# Reading an antibody interface with a deazaflavin-dependent oxidoreductase

The target is a nitroreductase-family, deazaflavin-dependent oxidoreductase from Nitrososphaerota: MKFKAVLETKGRDTGKMHRVWLLAVKYEGKLYFSRRNTNSDWLKNAQKNPDVRIEFGGQSFAGRASLVSDDSLCKKISQLKYDDEKRANEPRVVLEVDYN

The starting binder is an antibody Fv: VH: QVQLQQSDAELVKPGASVKISCKASGYTNTFEEFHWAKQKPEQGLEWIGYIDADRGITKYNEKFKGKATLTADKSSSTAYMQLNSLTSEDSAVYFCKRGLFGHWGQGTTLTVSS VL: DIQMTQSPASLSVSVGETVTITCRASENIRESLAWYQQKQGKSPQLLVYAADSLADGVPSRFSGSGSGTQYSLKINSLQSEDFGSYYCQHFKDDGFTFGGGTRLEIK

Computed backbone of the complex, before any changes:
């Protein structure tokens, strides 16, 4: 299941909160965000400070972020995110957010 | 399930101060961020500011600096807005909202009567 | 501050008609926009977030669209319960200004 969500991360250099709208994938009770390279601020921020916040469906949650190291899970998330087979098979860095 | 309960309507004199409360209940594993908005009769919504009690952050719309003071009590999951030096321009319904997309409180009507 | 210009300010329409409400932002807000419905005497209710995503429980006759500085809320086949006021609000960074509102009245 995919939808737009807000990911809020703490700025790694400034300590200020950054909010970004991202396409999220909900899979097995967790939320996943992905991109093609590692140069995005939200990804760098979440790695430095894994205590994040997410907002979707009219609700807000505190979460714990981590990089997905399992290549098969990364591929699964990309396949759930993209309908186009070319995009679905491109390598991506995947951030997992465990929220509850 | 989740609820925001605001304090009762207030009738106050010009020059006074008032403190409006907003109590959150039914939330688990979430954070204490509250937004406040003002709505004068037959007018639009105006954002006042927010408080993030978990991080100790407060931010105001510049129009409301000095008028509004936002505080919170984490132990009771309650946010407060104090409005100072009241005039008839402060007569409005005031809403709290939890988070960016959270639910809104029922509103608190403030009437400043000379 | 990012200014949100909402139009029209009011609109008289009949049940069954299609309505479009617009918001223009003074700068690119990167789809960080929500739409609210407010019935008279009630609190605002979220309809759309992230410019085009329906909130839970919102009927599919509502849709949001737009990017950059231009955003729209569309109501297909208007129902009697849809009358009330509508507001956009942006969420870019720590700014949260509302549009001026649109009152939707029965004709």
């Amino acid at each position: 299941m995919k939808f737009k969500a807000v990911l809020e991360t703490k700025g790694r250099d400034t300590g200020k909160m950054h909010r970004v709208w991202l396409l999220a994938v909900k899979y097995e009770g967790k939320l996943y965000f992905s991109r093609r390279n590692t140069n995005s601020d939200w990804l760098k921020n979440a790695q430095k400070n894994p205590d994040v916040r997410i907002e979707f469906g009219g609700q807000s949650f505190a979460g714990r972020a981590s990089l997905v190291s399992d290549d098969s899970l990364c591929k699964k998330i990309s396949q759930l995110k993209y309908d186009d087979e070319k995009r679905a098979n491109e390598p991506r860095v995947v951030l997992e957010v465990d929220y509850n | 399930q989740v609820q925001l309960q605001q304090s009762d309507a207030e009738l106050v004199k010009p020059g006074a101060s008032v403190k409006i409360s907003c109590k959150a209940s039914g939330y688990t594993n979430t954070f204490e961020e509250f937004h406040w908005a003002k709505q004068k009769p037959e007018q639009g919504l105006e954002w006042i500011g927010y408080i993030d009690a978990d991080r100790g952050i407060t931010k105001y719309n510049e129009k409301f600096k000095g008028k509004a003071t936002l505080t919170a009590d984490k132990s009771s999951s309650t946010a407060y807005m104090q409005l100072n030096s009241l005039t008839s321009e402060d007569s409005a319904v005031y809403f709290c909202k939890r988070g960016l997309f959270g639910h809104w409180g029922q509103g608190t009507t403030l009437t400043v009567s000379s | 501050d990012i200014q949100m210009t909402q139009s029209p300010a009011s609109l008289s329409v009949s049940v069954g008609e299609t309505v479009t409400i617009t918001c223009r932002a003074s700068e690119n807000i990167r789809e960080s926009l929500a739409w609210y419905q407010q019935k008279q005497g009630k609190s605002p209710q979220l309809l759309v977030y992230a410019a085009d995503s329906l909130a839970d429980g919102v009927p599919s006759r509502f849709s949001g669209s737009g990017s950059g500085t231009q955003y729209s809320l569309k109501i297909n086949s208007l129902q009697s319960e849809d009358f009330g006021s509508y507001y956009c609000q942006h969420f870019k960074d720590d700014g949260f200004t509302f549009g001026g509102g649109t009152r939707l009245e029965i004709k």

The site lies mostly on target strands. The heavy chain meets V6, E8, M17, R19, R53, E55 and S60 to A62, while the light chain covers K4, R19, W21, F56 and G57. Numbering runs sequentially along each chain. All structures and binding changes here are computed, not measured. Each mutant is compared with the current lead, initially the starting antibody.

## Light-chain S53->D

S53, in CDR-L2, grazes target K4. Predicted affinity is lower with aspartate. No reliable pose emerges to explain why, but a nearby lysine evidently does not guarantee that an acid is rewarded.

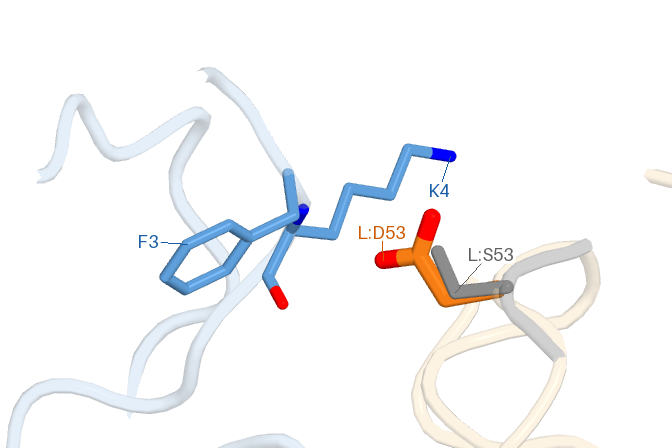
Light-chain S53->D, overlaid on the earlier pose near target F3 and K4, with the old side chain gray, the new one orange and target residues blue. Each close-up shows one of several predicted models, with close polar atoms joined by dashes; only those that persist from model to model count as bonds in the text.

## Heavy-chain D52->G + G102->R

D52 forms a salt bridge with target R53, and G102 brushes target G58. The pair is predicted to be deleterious. Its pose is uncertain, and either the missing acid or the bulky arginine could be responsible.

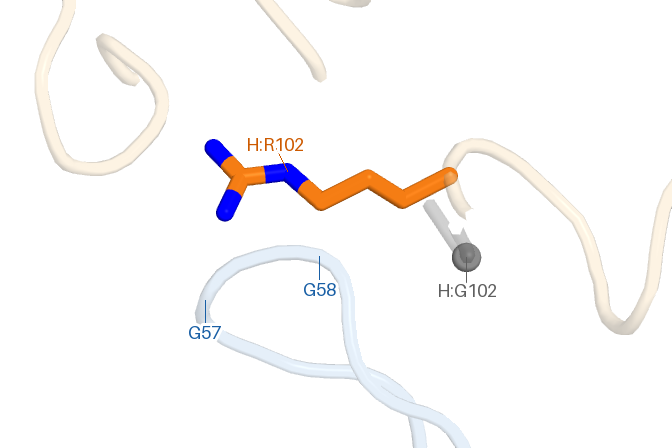
Heavy-chain G102->R beside target G57 and G58.

## Light-chain R30->F + Y49->K

R30 skims target W21. Framework residue Y49 rests against target W21, F56 and G57, hydrogen-bonding to the G57 backbone. Predicted affinity is much lower, with no dependable pose. Lysine may replace that aromatic surface poorly, though the two changes cannot be separated.

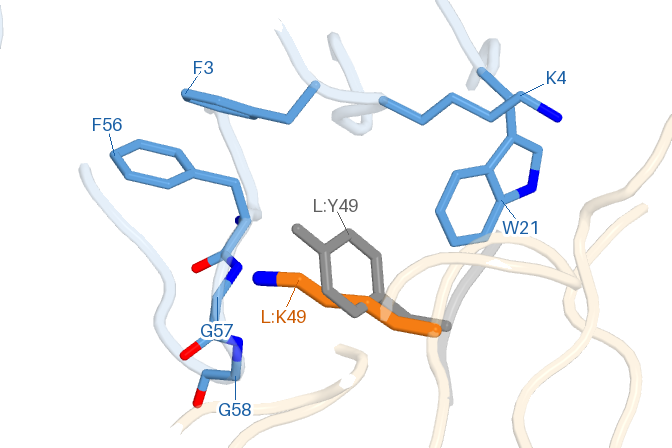
Light-chain Y49->K, overlaid on the earlier pose near target K4, W21, F56 and G57.

## Light-chain Y49->L + F96->Y

Y49 makes the same contacts, while F96 lightly touches target R19. This mutant is expected to hurt binding, and its placement is unresolved. Leucine stays hydrophobic but cannot supply tyrosine's hydrogen bond, which is one possible cost.

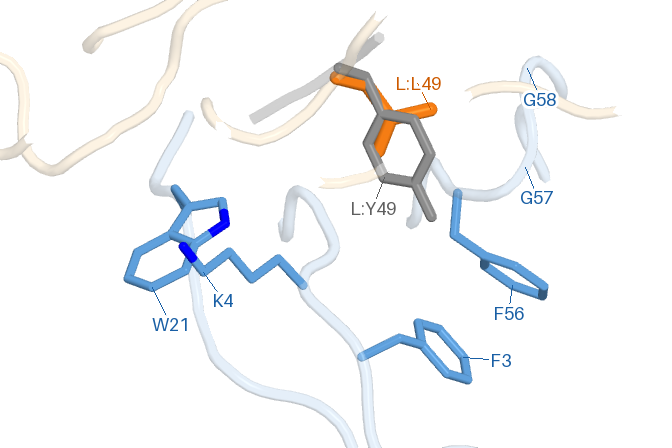
Light-chain Y49->L near target K4, W21, F56 and G57.

## Heavy-chain R55->Y

R55, in CDR-H2, forms a salt bridge with target E8 and lies against target M17 and R53, putting two positive charges close together. Predicted affinity is higher, and this mutant becomes the current lead.

Tyrosine contacts target K10, M17 and R53 and hydrogen-bonds to the target D51 backbone. Heavy-chain Y50 and I57 also gain contacts with target M17 and K16, respectively. Better packing and less repulsion probably outweigh the lost salt bridge.

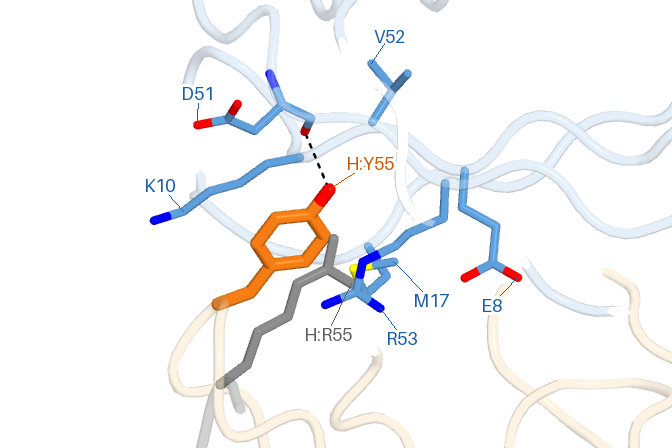
Heavy-chain R55->Y among target E8, K10, M17, D51 and R53.

## Heavy-chain F31->T + Y50->D

F31, in CDR-H1, covers target R53, S60 and F61, and Y50 leans on target M17. The combination is computed to be strongly unfavorable. No trustworthy pose results, but replacing two rings with small polar groups plausibly weakens packing.

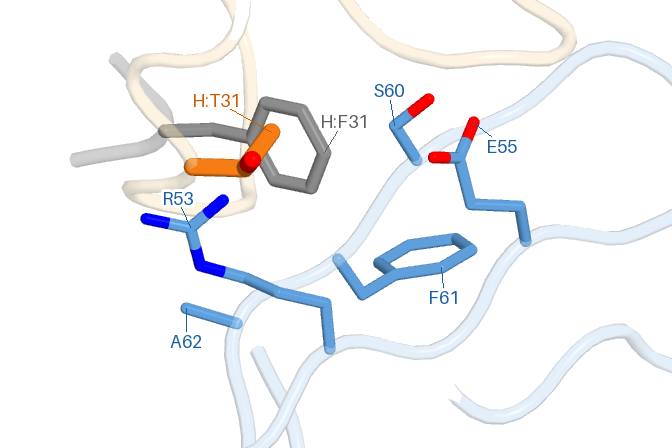
Heavy-chain F31->T, overlaid on the earlier pose near target R53, S60 and F61.

## Heavy-chain F31->V

Here only the ring over target R53, S60 and F61 is replaced. Predicted affinity is far lower. Valine keeps those partners and adds target A62, while heavy-chain Y55 shifts from target R53 to D51. These contacts do not explain so large a drop.

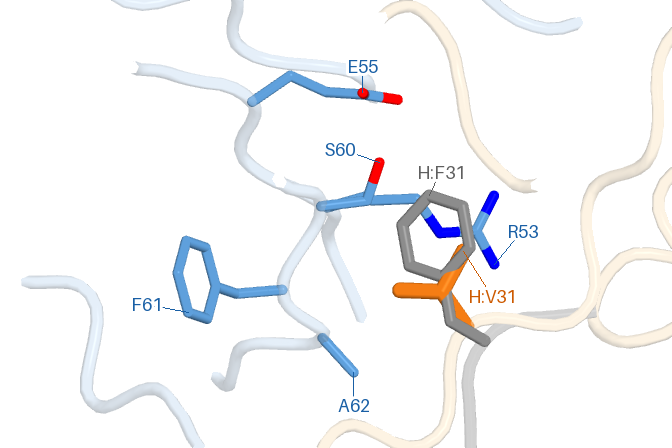
Heavy-chain F31->V beside target R53, S60, F61 and A62.

## Heavy-chain Y50->D

Y50, next to target M17, now changes alone. Aspartate is predicted to be highly deleterious, so it could account for the earlier loss alongside F31->T. The pose is unclear, but an acid may fit badly between a methionine and an already acidic heavy-chain surface.

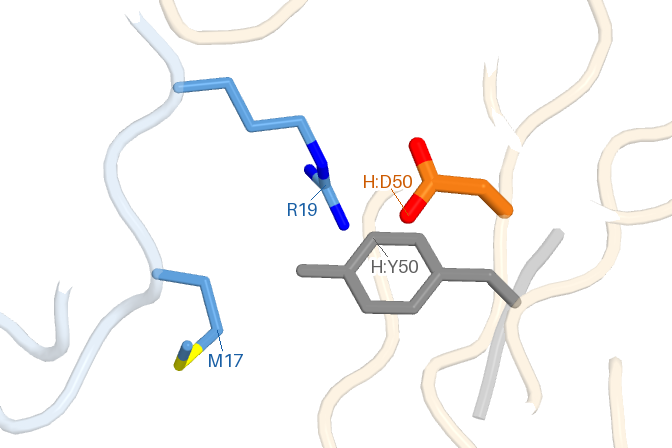
Heavy-chain Y50->D near target M17 and R19.

## Heavy-chain E33->I + F101->L

E33 forms salt bridges with target R19 and R53 but sits near the acidic target E8 and E55. F101, in CDR-H3, contacts target V6 and E55, with a backbone hydrogen bond to E55. Together the changes are computed to be unfavorable.

Isoleucine touches R53, and leucine holds E55 but loses V6. Heavy-chain Y55 also loses its bond to target D51. Relieving repulsion apparently fails to cover these losses and the missing salt bridges.

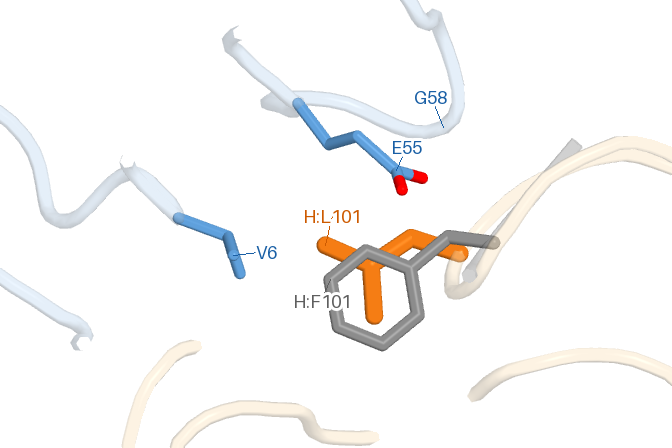
Heavy-chain F101->L beside target V6, E55 and G58.

## Heavy-chain D52->E + Y55->D

D52 pairs with target R53, while Y55 contacts target K10, M17 and R53 and the D51 backbone. Predicted affinity is much lower, and no pose is convincing. Losing the ring and placing an acid near target E8 and D51 may both contribute, as may the longer side chain at 52.

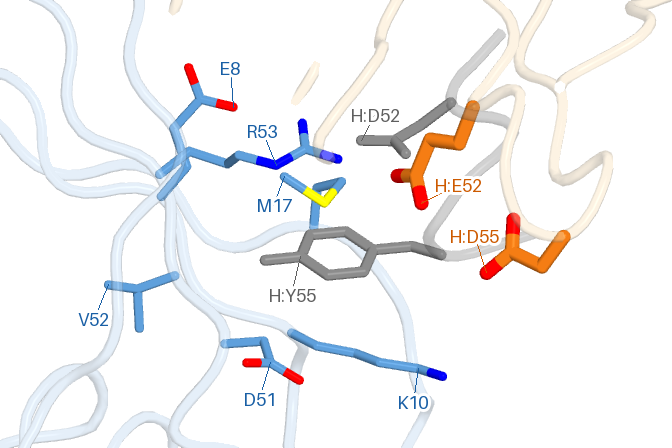
Heavy-chain D52->E + Y55->D, overlaid on the earlier pose near target E8, M17, D51 and R53.

## Heavy-chain F31->I + light-chain D52->A

F31 lies over target R53, S60 and F61, and light-chain D52 forms a salt bridge with target K4. The pair is expected to hurt considerably. Without a settled pose, the lost charge pair is a reasonable suspect, but so is the change at 31.

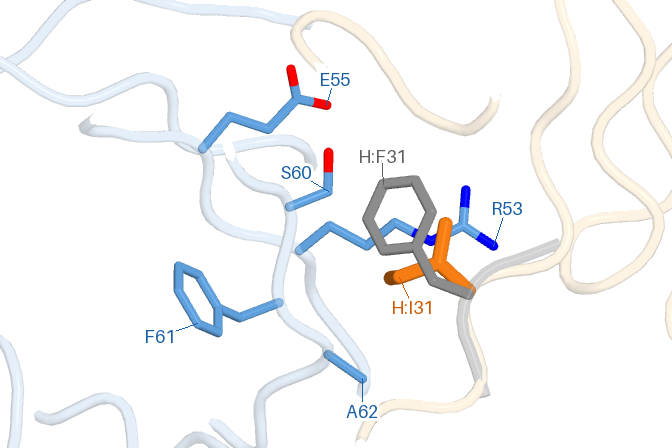
Heavy-chain F31->I near target R53, S60, F61 and A62.

## Heavy-chain E33->L + F101->L

Again E33 sits among target E8, R19, R53 and E55, and F101 contacts target V6 and E55. This pair is predicted to be beneficial, and both changes enter the current lead.

L33 only grazes E8 and R53, while L101 keeps its backbone bond to E55. The mutant differs from E33->I + F101->L only at 33, so the model prefers leucine to isoleucine there. Heavy-chain Y55 retains its bond to target D51 this time, suggesting that leucine removes the charge with less disturbance than beta-branched isoleucine. The contribution of F101->L alone is unknown.

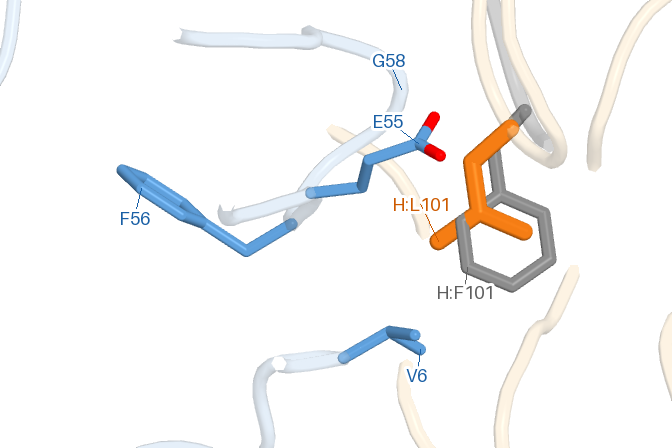
Heavy-chain F101->L near target V6, E55, F56 and G58.

## Heavy-chain F31->V + D54->N

F31 now contacts target R53, E55, S60 and F61, and D54 forms a salt bridge with target R53. Predicted affinity is higher, making this mutant the current lead.

V31 touches R53, S60, F61 and A62, and N54 hydrogen-bonds to R53. Heavy-chain L33, I57 and L100 gain packing against target R53, K16 and E55, respectively. Valine was strongly unfavorable in the model earlier, so its effect probably depends on N54, L33 or L101. Neither new change can take the credit alone.

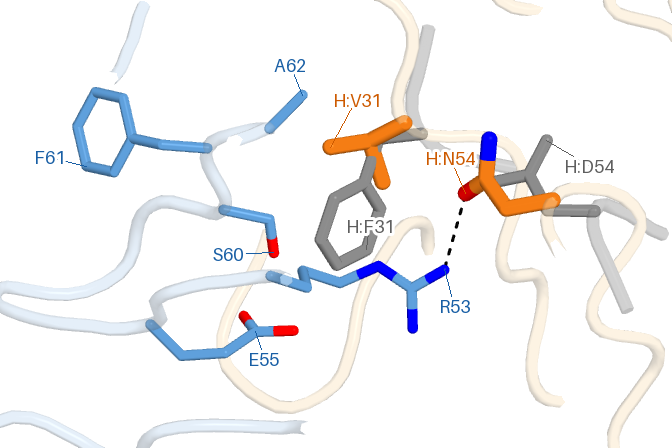
Heavy-chain F31->V + D54->N near target R53, S60, F61 and A62.

## Heavy-chain G102->F + light-chain S53->R

G102 lies at the fringe of target E55, G58 and S60, and S53 grazes target K4. The result is computed to be very unfavorable, with no reliable structure. Phenylalanine may crowd CDR-H3, and arginine may repel K4.

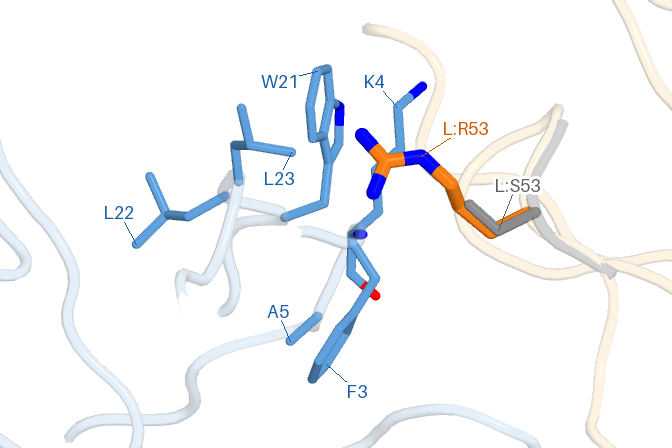
Light-chain S53->R, overlaid on the earlier pose near target F3, K4 and W21.

## Heavy-chain G102->E + light-chain Y49->L

G102 borders target E55, G58 and S60. Y49 now contacts target K4, F56 and G57, hydrogen-bonding to the K4 and G57 backbones. Predicted affinity is far lower and the pose is uncertain. Repulsion from E55 and the loss of tyrosine's bonds are both plausible causes.

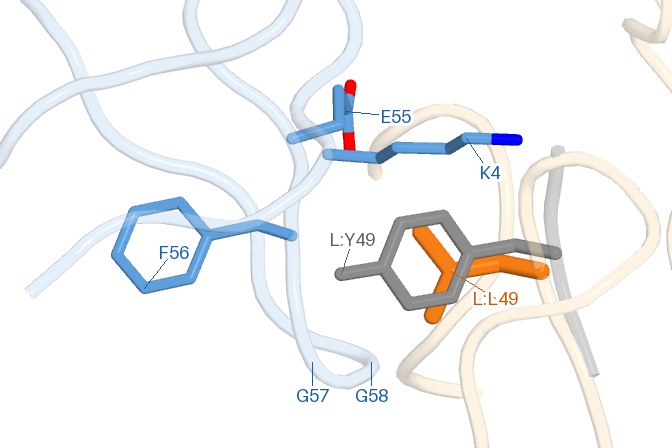
Light-chain Y49->L, overlaid on the earlier pose near target K4, F56 and G57.

## Heavy-chain L101->T + light-chain Y49->W

L101 rests on target E55 and bonds to it through the backbone, while Y49 holds target K4, F56 and G57. These changes are expected to hurt badly, and no credible pose is found. Tryptophan is larger and lacks the hydroxyl, and threonine offers less hydrophobic surface, so either could matter.

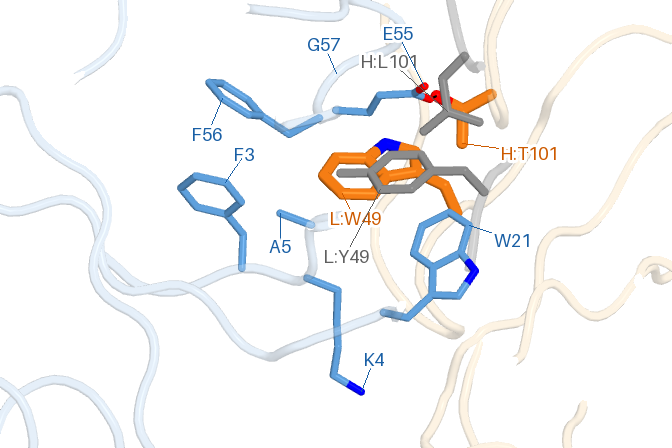
Heavy-chain L101->T + light-chain Y49->W near target K4, W21, E55, F56 and G57.

## What the predictions favor

The best design carries heavy-chain F31->V + E33->L + D54->N + R55->Y + F101->L, with the light chain unchanged. Its modelled interface is confident, and its predicted affinity is much higher than at the start: VH: QVQLQQSDAELVKPGASVKISCKASGYTNTVELFHWAKQKPEQGLEWIGYIDANYGITKYNEKFKGKATLTADKSSSTAYMQLNSLTSEDSAVYFCKRGLLGHWGQGTTLTVSS VL: DIQMTQSPASLSVSVGETVTITCRASENIRESLAWYQQKQGKSPQLLVYAADSLADGVPSRFSGSGSGTQYSLKINSLQSEDFGSYYCQHFKDDGFTFGGGTRLEIK

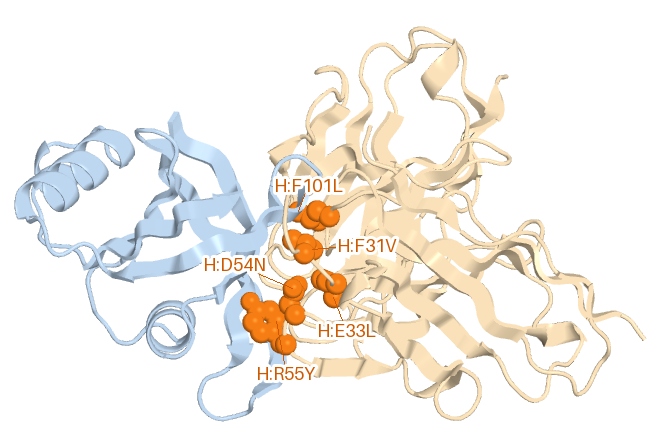
The final complex, with the target pale blue, the binder pale orange and changed side chains as orange spheres.

Around target R53, the predictions favor one salt bridge, from heavy-chain D52, supported by neutral N54 and hydrophobic V31 and L33. That valine is favored only in this combination. Heavy-chain Y55 supplies a ring for target K10 and M17 and a hydrogen bond to the D51 backbone, while L100 and L101 offer aliphatic packing and backbone bonds at target E55.

The favored light chain retains Y49 against target K4, F56 and G57, small A50 beside W21, and the acids D52 and D94 opposite K4 and R19.

The predictions argue against aspartate at heavy-chain 50 or light-chain 53, and against isoleucine at heavy-chain 33. Every mutant replacing light-chain Y49, heavy-chain D52 or heavy-chain G102 also fares worse in the model, though always with a second change. Overall, the predictions favor a few well-placed acids surrounded by neutral side chains that fit closely.